# Substitutions in a nanobody against a BrnT family toxin

The target was a bacterial toxin of the BrnT family: MRCTFEWDEKKNLTNQKKHGISFEEAQYAFADKKKIILFDLIHSKSEKRYFCITQIKRGIITVRFTYRTKKLRIFGAAFWRAGRKKYLVR

The starting binder was a 126-residue nanobody: QVQLQESGGGLVQAGGSLRLSCAASERSRGAPLYGWFRQGPGKEREFAAAIDDVFGDTYYADSVKGRFTISRDNDKNTVYLQMNSLKPDDTAVYYCAASLRLNVLLVSRAGFYNYWGQGTQVTVSS

Folding the sequences together gives this model.
């Protein structure tokens, strides 16, 4: 996958305070070959939004993102139990 | 729910070409992965090609690389399989499939796909 990663820096800082995960860390987790991508049905209105369930050193996180024209925009990242389960059950 | 309908199968001479279409009617799910599988006479269903609807990456079985091309319509209602340089061994029922998950390690696994079409027959004569 070749793309440019982007995000709102204020959201990145808020995500770190709230969840202990930076968007930089979430970006590197996209290299996980075992990652699982799901469509976000609830929040996909004017544009398609996705979850990326992926592993970092501290555990399995779920990253919220959109992708368009080789640009991957990260909206959030957290430790979500449902995502961890999907990753491990394979 | 994703509903899938294949079309474009038929009889063709070896060396010829066919283009299969898979119309997907379920838009509310936004399936991130579509695939084509095939089942020849007396054989198990096998992977042919897949396309992710997220990044646009394509995946092919070794037996079809360079001859088959999977693609999507810009309207995203239809997935195509362009089959060139057809051989008698390509004779099979071709199935379109979709998965609610994208995992690049599992794109070739029939069990990873949640929805299946009815299939379309492709027959390649010598």
């Amino acid at each position: 996958m070749r793309c440019t990663f982007e995000w709102d820096e204020k959201k990145n800082l808020t995500n770190q305070k709230k969840h202990g995960i930076s968007f930089e860390e979430a970006q590197y987790a996209f290299a996980d070959k075992k990652k699982i991508i799901l469509f976000d049905l609830i929040h996909s209105k004017s544009e398609k939004r996705y979850f990326c369930i992926t592993q970092i050193k501290r555990g399995i996180i779920t990253v919220r993102f959109t992708y368009r024209t080789k640009k991957l925009r990260i909206f959030g990242a957290a430790f979500w139990r449902a995502g961890r389960k999907k990753y491990l059950v394979r | 729910q994703v509903q899938l309908q294949e079309s474009g199968g038929g009889l063709v001479q070896a060396g010829g070409s066919l283009r299969l279409s898979c119309a997907a009617s379920e838009r509310s799910r936004g399936a991130p992965l579509y695939g084509w599988f095939r089942q020849g006479p007396g054989k198990e269903r096998e992977f042919a090609a897949a396309i992710d609807d997220v990044f646009g990456d394509t995946y092919y079985a070794d037996s079809v690389k360079g001859r088959f091309t999977i693609s999507r319509d810009n309207d995203k209602n239809t997935v195509y399989l362009q089959m060139n340089s057809l051989k008698p061994d390509d004779t099979a029922v071709y199935y379109c499939a979709a998965s609610l998950r994208l995992n690049v390690l599992l794109v070739s696994r029939a069990g990873f796909y949640n929805y299946w079409g009815q299939g379309t027959q492709v027959t390649v004569s010598s």

The site combined target strand residues, including Ile37, Phe39, Tyr50, Phe65 and Tyr67, with lysine-rich loops. The nanobody approached it mainly through CDR2 and CDR3. Numbering runs sequentially along each chain rather than by an antibody scheme, and all substitutions are in the binder. Every structure and binding outcome here was computed, not measured. Each trial was built on and compared with the best design so far, called the working design.

## Trial 1: L102P

L102P was a large downgrade to predicted binding. Leu102 in CDR3 had packed against target Ile37 and shared a backbone hydrogen bond with it, whereas the variant had no reliable pose. Proline lacks an amide hydrogen and restricts the backbone, which probably disrupted this pairing.

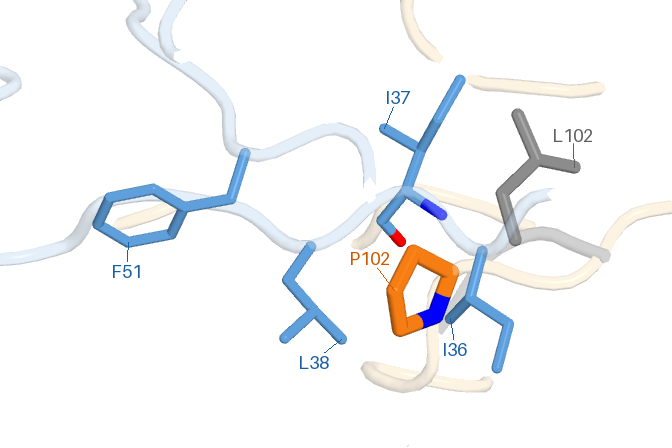
L102P overlaid on the earlier pose near target Ile37, with the old side chain gray, the new one orange and target residues blue. Only one of the repeated predictions is pictured each time, with dashes for its possible hydrogen bonds; the text goes by what most predictions agree on, which may be fewer bonds.

## Trial 2: L102W and L105D

With L102W and L105D, the nanobody was predicted to bind far more loosely and could not be placed with confidence. These CDR3 leucines had rested on target Ile37 and Lys34, respectively. Either tryptophan's bulk or aspartate's charge could have been responsible.

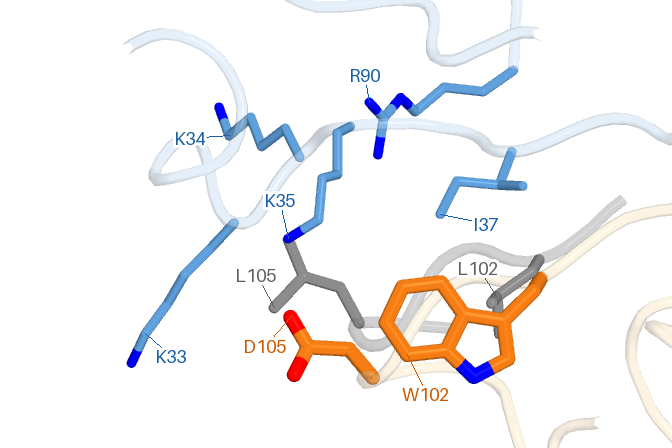
L102W and L105D with target Lys34 and Ile37.

## Trial 3: G30F, V54H and L105Y

The G30F, V54H and L105Y variant was expected to bind much worse, and its pose was uncertain. Val54 in CDR2 had packed against target Tyr50 and Phe65, a surface that may not suit polar histidine. The new rings at position 30 in CDR1 and at 105 could also have interfered.

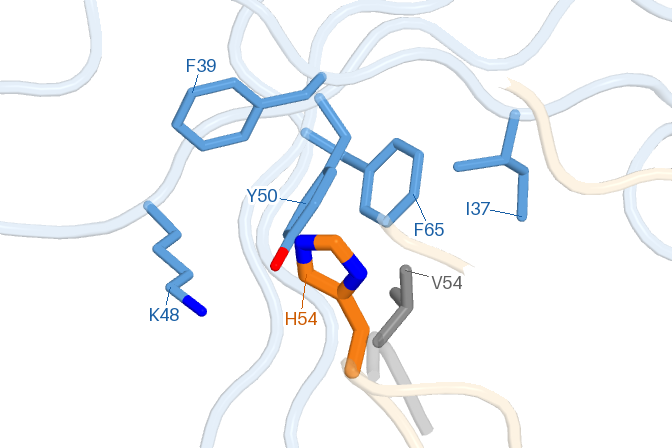
V54H overlaid on the earlier pose near target Tyr50 and Phe65.

## Trial 4: R29Y, G30D and V54A

Together, R29Y, G30D and V54A were a major setback to predicted binding, leaving no dependable pose. Arg29 and Gly30 had only grazed target Phe39. Shortening the well-packed Val54 was therefore a plausible cause, though it was not isolated.

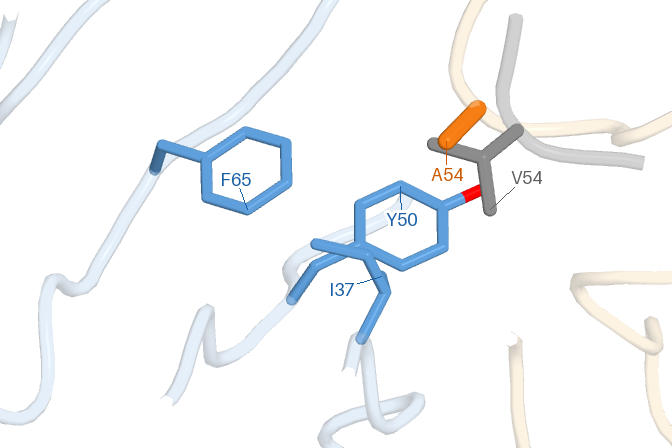
V54A with target Ile37, Tyr50 and Phe65.

## Trial 5: G30I, F55M and L102T

Carrying G30I, F55M and L102T, the binder was modelled as holding the target far more loosely, with no settled pose. Phe55 in CDR2 had lain against target Met1, Ile37, Phe65 and Tyr67. Flexible methionine may have replaced that ring poorly, while threonine offered less nonpolar surface than Leu102.

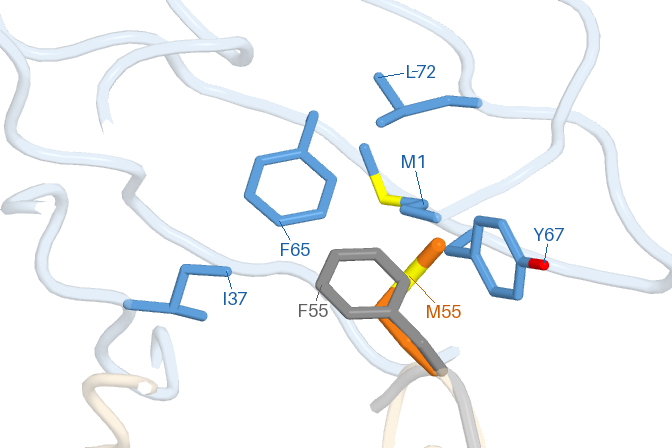
F55M overlaid on the earlier pose near target Met1, Ile37, Phe65 and Tyr67.

## Trial 6: F55R

The F55R variant was predicted to bind much worse. Arginine still packed against target Tyr67 but lost Met1, Ile37 and Phe65. This single substitution suggested that the hydrophobic patch disfavored a long, charged side chain.

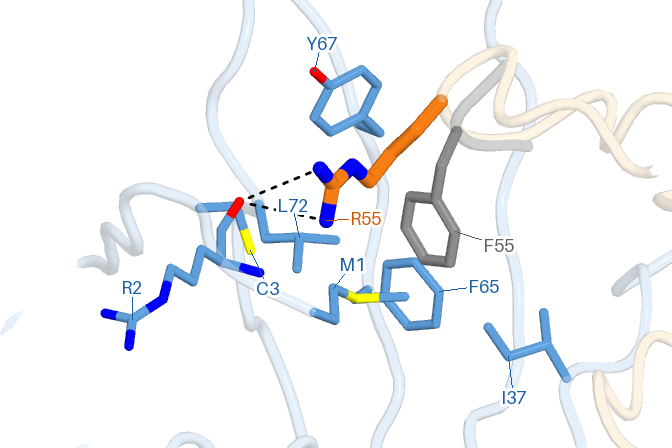
F55R with target Met1, Ile37, Phe65 and Tyr67.

## Trial 7: S28A and L105A

S28A with L105A was a downgrade to predicted binding. Position 28 in CDR1 had no steady contact before or after, while Ala105 lost leucine's packing on target Lys34. Lysine's hydrocarbon stem offers a nonpolar surface, so that loss was the likelier cause. The starting sequence remained the working design.

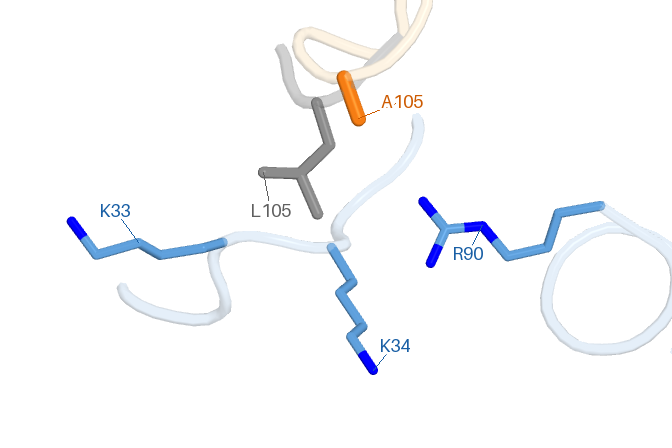
L105A with target Lys33, Lys34 and Arg90.

## Trial 8: G30N, P32V and V104Y

With G30N, P32V and V104Y, the nanobody was predicted to bind more tightly. All three positions had been marginal. Now Asn30 packed on target Phe39, Val32 on target Phe39 and Tyr50, and Tyr104 in CDR3 on target Lys35. Val54 also gained target Ile37. The broader packing probably helped, although no substitution could be credited alone. This became the working design.

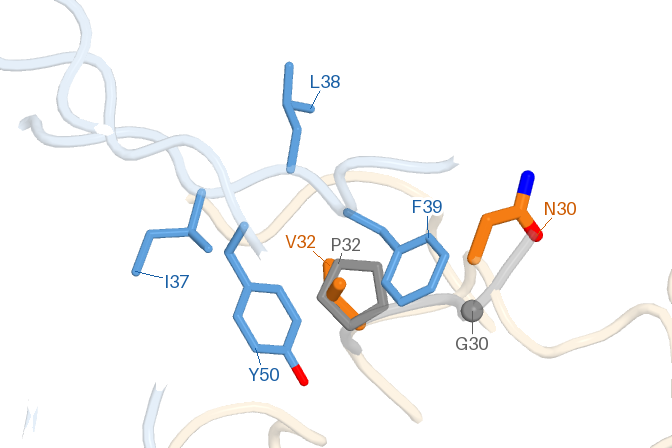
P32V and G30N with target Phe39 and Tyr50.

## Trial 9: V54S and L102F

The V54S and L102F variant was expected to bind far worse and lacked a trustworthy pose. Both original residues had packed on target Ile37. Serine may have been too small and polar there, or phenylalanine too bulky.

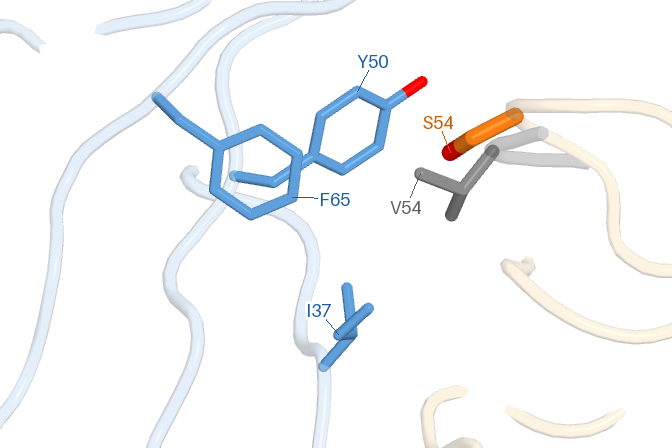
V54S overlaid on the earlier pose near target Ile37, Tyr50 and Phe65.

## Trial 10: N103S

N103S was an upgrade to predicted binding. Both side chains at this CDR3 position only brushed target Lys35, Ile36 and Arg90, and Phe55 lost a contact with target Leu72. The contacts did not explain the gain. Ser103 joined the working design.

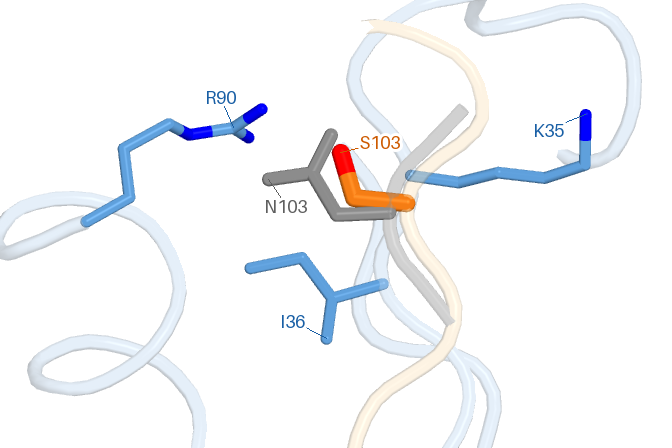
N103S with target Lys35, Ile36 and Arg90.

## Trial 11: N30I and D53Q

With N30I and D53Q, predicted binding was about as tight as before. Ile30 kept the packing on target Phe39. In CDR2, Gln53 lost aspartate's salt bridge to target Lys48 and its hydrogen bond to the target Tyr50 backbone, while Val54 lost target Ile37. Binder Arg72 no longer sat near the like-charged Lys48, perhaps compensating. Neither substitution was kept.

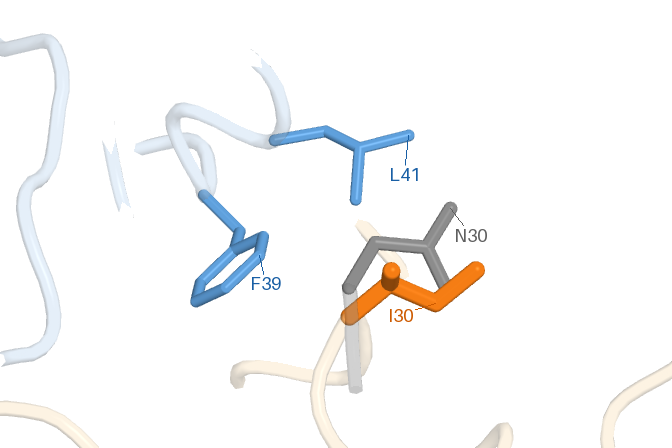
N30I with target Phe39 and Leu41.

## Trial 12: N30G, S103N and S108N

The N30G, S103N and S108N variant was predicted to bind about equally well and was not adopted. Packing by Arg29 and residue 30 on target Phe39, and by Val32 on target Tyr50, fell away, while Leu105 gained target Lys33. Position 108 stayed out of steady contact. Since two earlier substitutions were reversed without evident cost, their value may have depended on context.

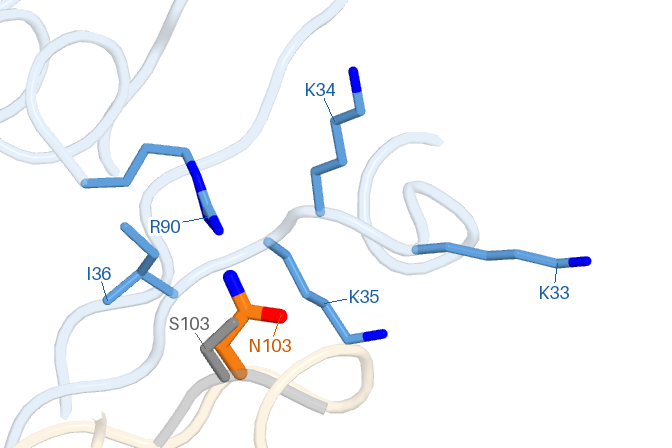
S103N with target Lys33, Lys34, Lys35 and Ile36.

## Trial 13: L100W and S103A

L100W with S103A was neutral for predicted binding, and neither was retained. Both CDR3 positions still touched the target only lightly, with Trp100 near target Ile37, Leu38 and Phe39. Leu105 lost target Lys34, suggesting that this contact was not always necessary.

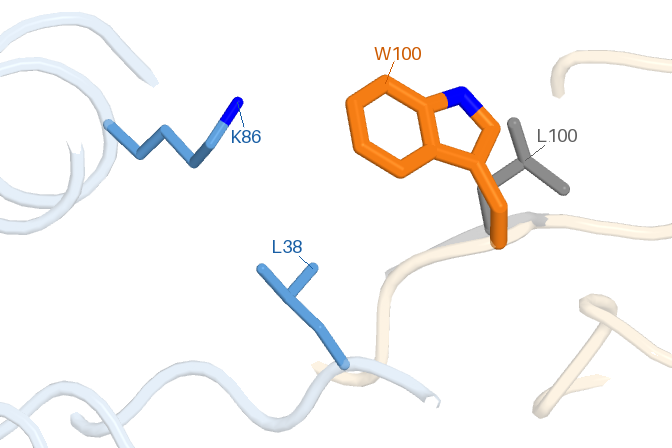
L100W with target Leu38 and Lys86.

## Trial 14: V54Q and L106F

Given V54Q and L106F, the binder was predicted to hold far more loosely, with no convincing pose. Leu106 in CDR3 had merely skimmed target Arg90. Polar glutamine among target Ile37, Tyr50 and Phe65 was the more probable cause.

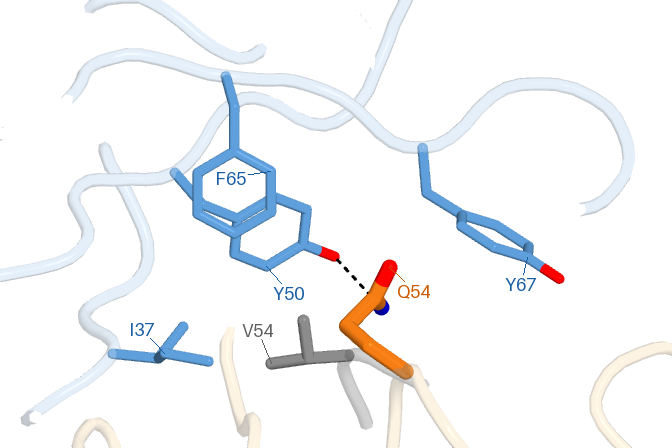
V54Q with target Ile37, Tyr50 and Phe65.

## Trial 15: A31V and V107F

The A31V and V107F variant was predicted to bind better. Neither position, in CDR1 and CDR3 respectively, contacted the target steadily before or after. However, Arg29 gained packing on target Ser44 and a hydrogen bond to the target Lys45 backbone, suggesting an indirect effect on loop shape. Both substitutions entered the working design.

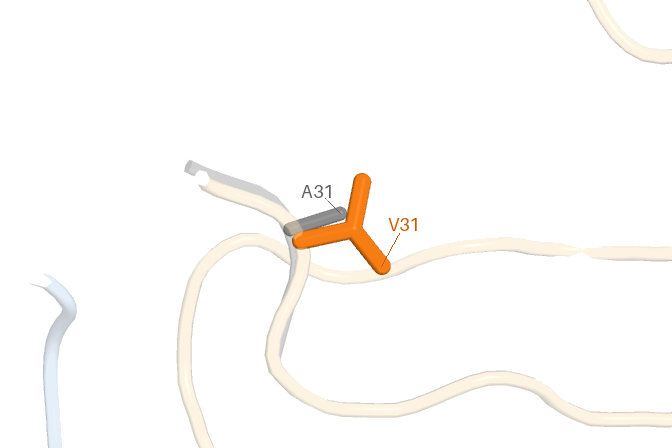
A31V, with no target residue close enough to be drawn.

## Trial 16: D53E and L102A

D53E with L102A was a downgrade to predicted binding. Glu53 kept the charge but lost the salt bridge to target Lys48 and the hydrogen bond to target Tyr50. Ala102 preserved the backbone bond to target Ile37 but not the packing. Because similar losses at position 53 were tolerated in trial 11, the missing leucine side chain may have mattered more.

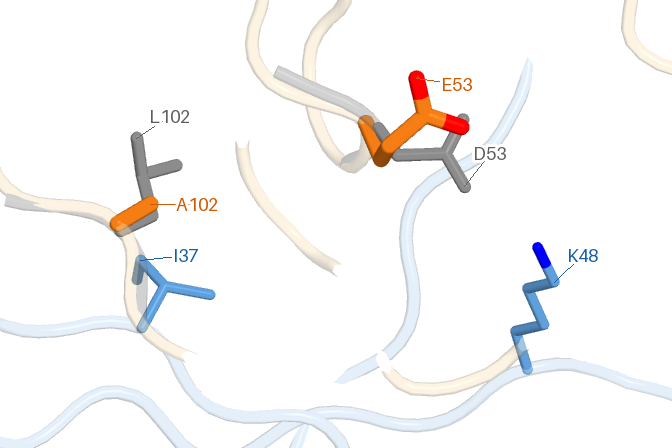
L102A and D53E with target Ile37 and Lys48.

## Trial 17: V54W and Y104D

With V54W and Y104D, modelled binding was far looser and the pose unresolved. Tryptophan may have overfilled valine's place among target Ile37, Tyr50 and Phe65. Aspartate, though opposite in charge to target Lys35, also removed the ring that had packed against it.

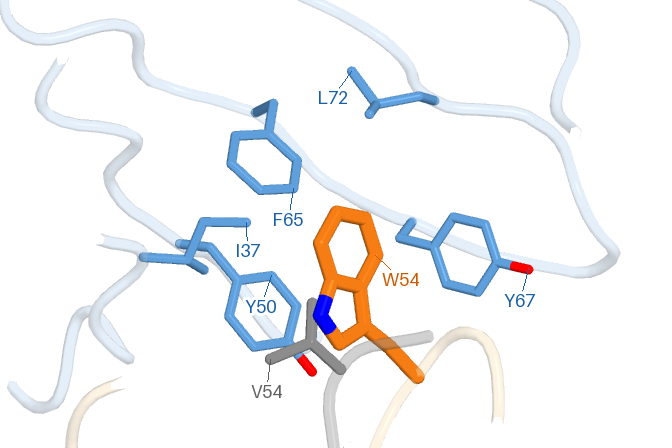
V54W with target Ile37, Tyr50 and Phe65.

## Trial 18: N30Y

The N30Y variant was expected to bind about as well as the working design. Tyrosine packed on target Phe39 as asparagine had, so the larger ring apparently added little. Asn30 stayed.

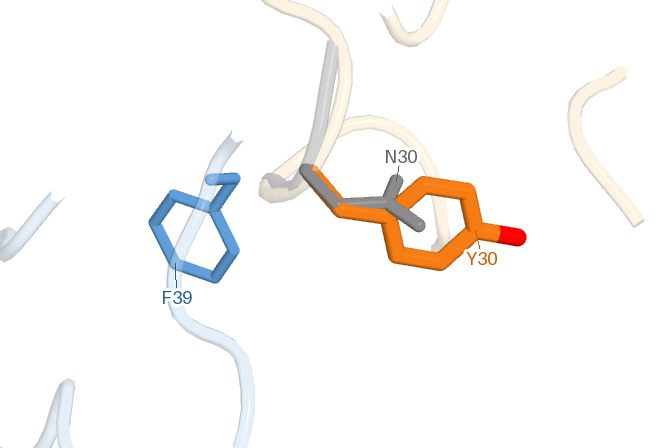
N30Y with target Phe39.

## The final design

The best design came from trial 15 and carried G30N, A31V, P32V, N103S, V104Y and V107F. It was predicted to bind far better than the start, with a confidently modelled interface.

Its sequence was: QVQLQESGGGLVQAGGSLRLSCAASERSRNVVLYGWFRQGPGKEREFAAAIDDVFGDTYYADSVKGRFTISRDNDKNTVYLQMNSLKPDDTAVYYCAASLRLSYLLFSRAGFYNYWGQGTQVTVSS

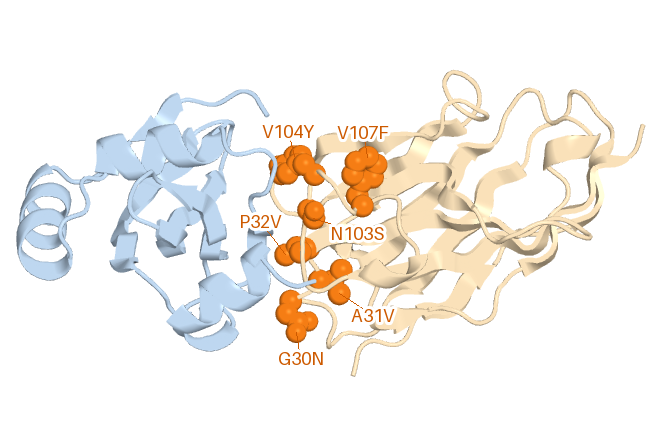
The final complex, with the target pale blue, the binder pale orange and side chains that differ from the start as orange spheres.

## What the target wants from a binder

The predictions favored a closely fitted hydrophobic core around target Ile37, Tyr50, Phe65 and Tyr67. The binder supplied compact, branched Val54, aromatic Phe55, and Leu102, which combined packing with a backbone hydrogen bond. Arginine at 55 and proline at 102 were each strongly disfavored alone. Every variant that replaced Val54 also fared far worse, though always alongside other substitutions.

Around this core, the predictions favored nonpolar contact from Val32 on target Phe39 and Tyr50, Tyr104 on target Lys35 and, less consistently, Leu105 on target Lys34. Arg101 packed on target Ile36 and Leu38, and Arg29 reached the target backbone at Ser44 and Lys45. Position 30 accepted varied side chains, and Asp53's salt bridge appeared dispensable in one combination. Overall, the predictions favored refining the edges and loops while avoiding changes of size, charge or backbone freedom at positions 54, 55 and 102.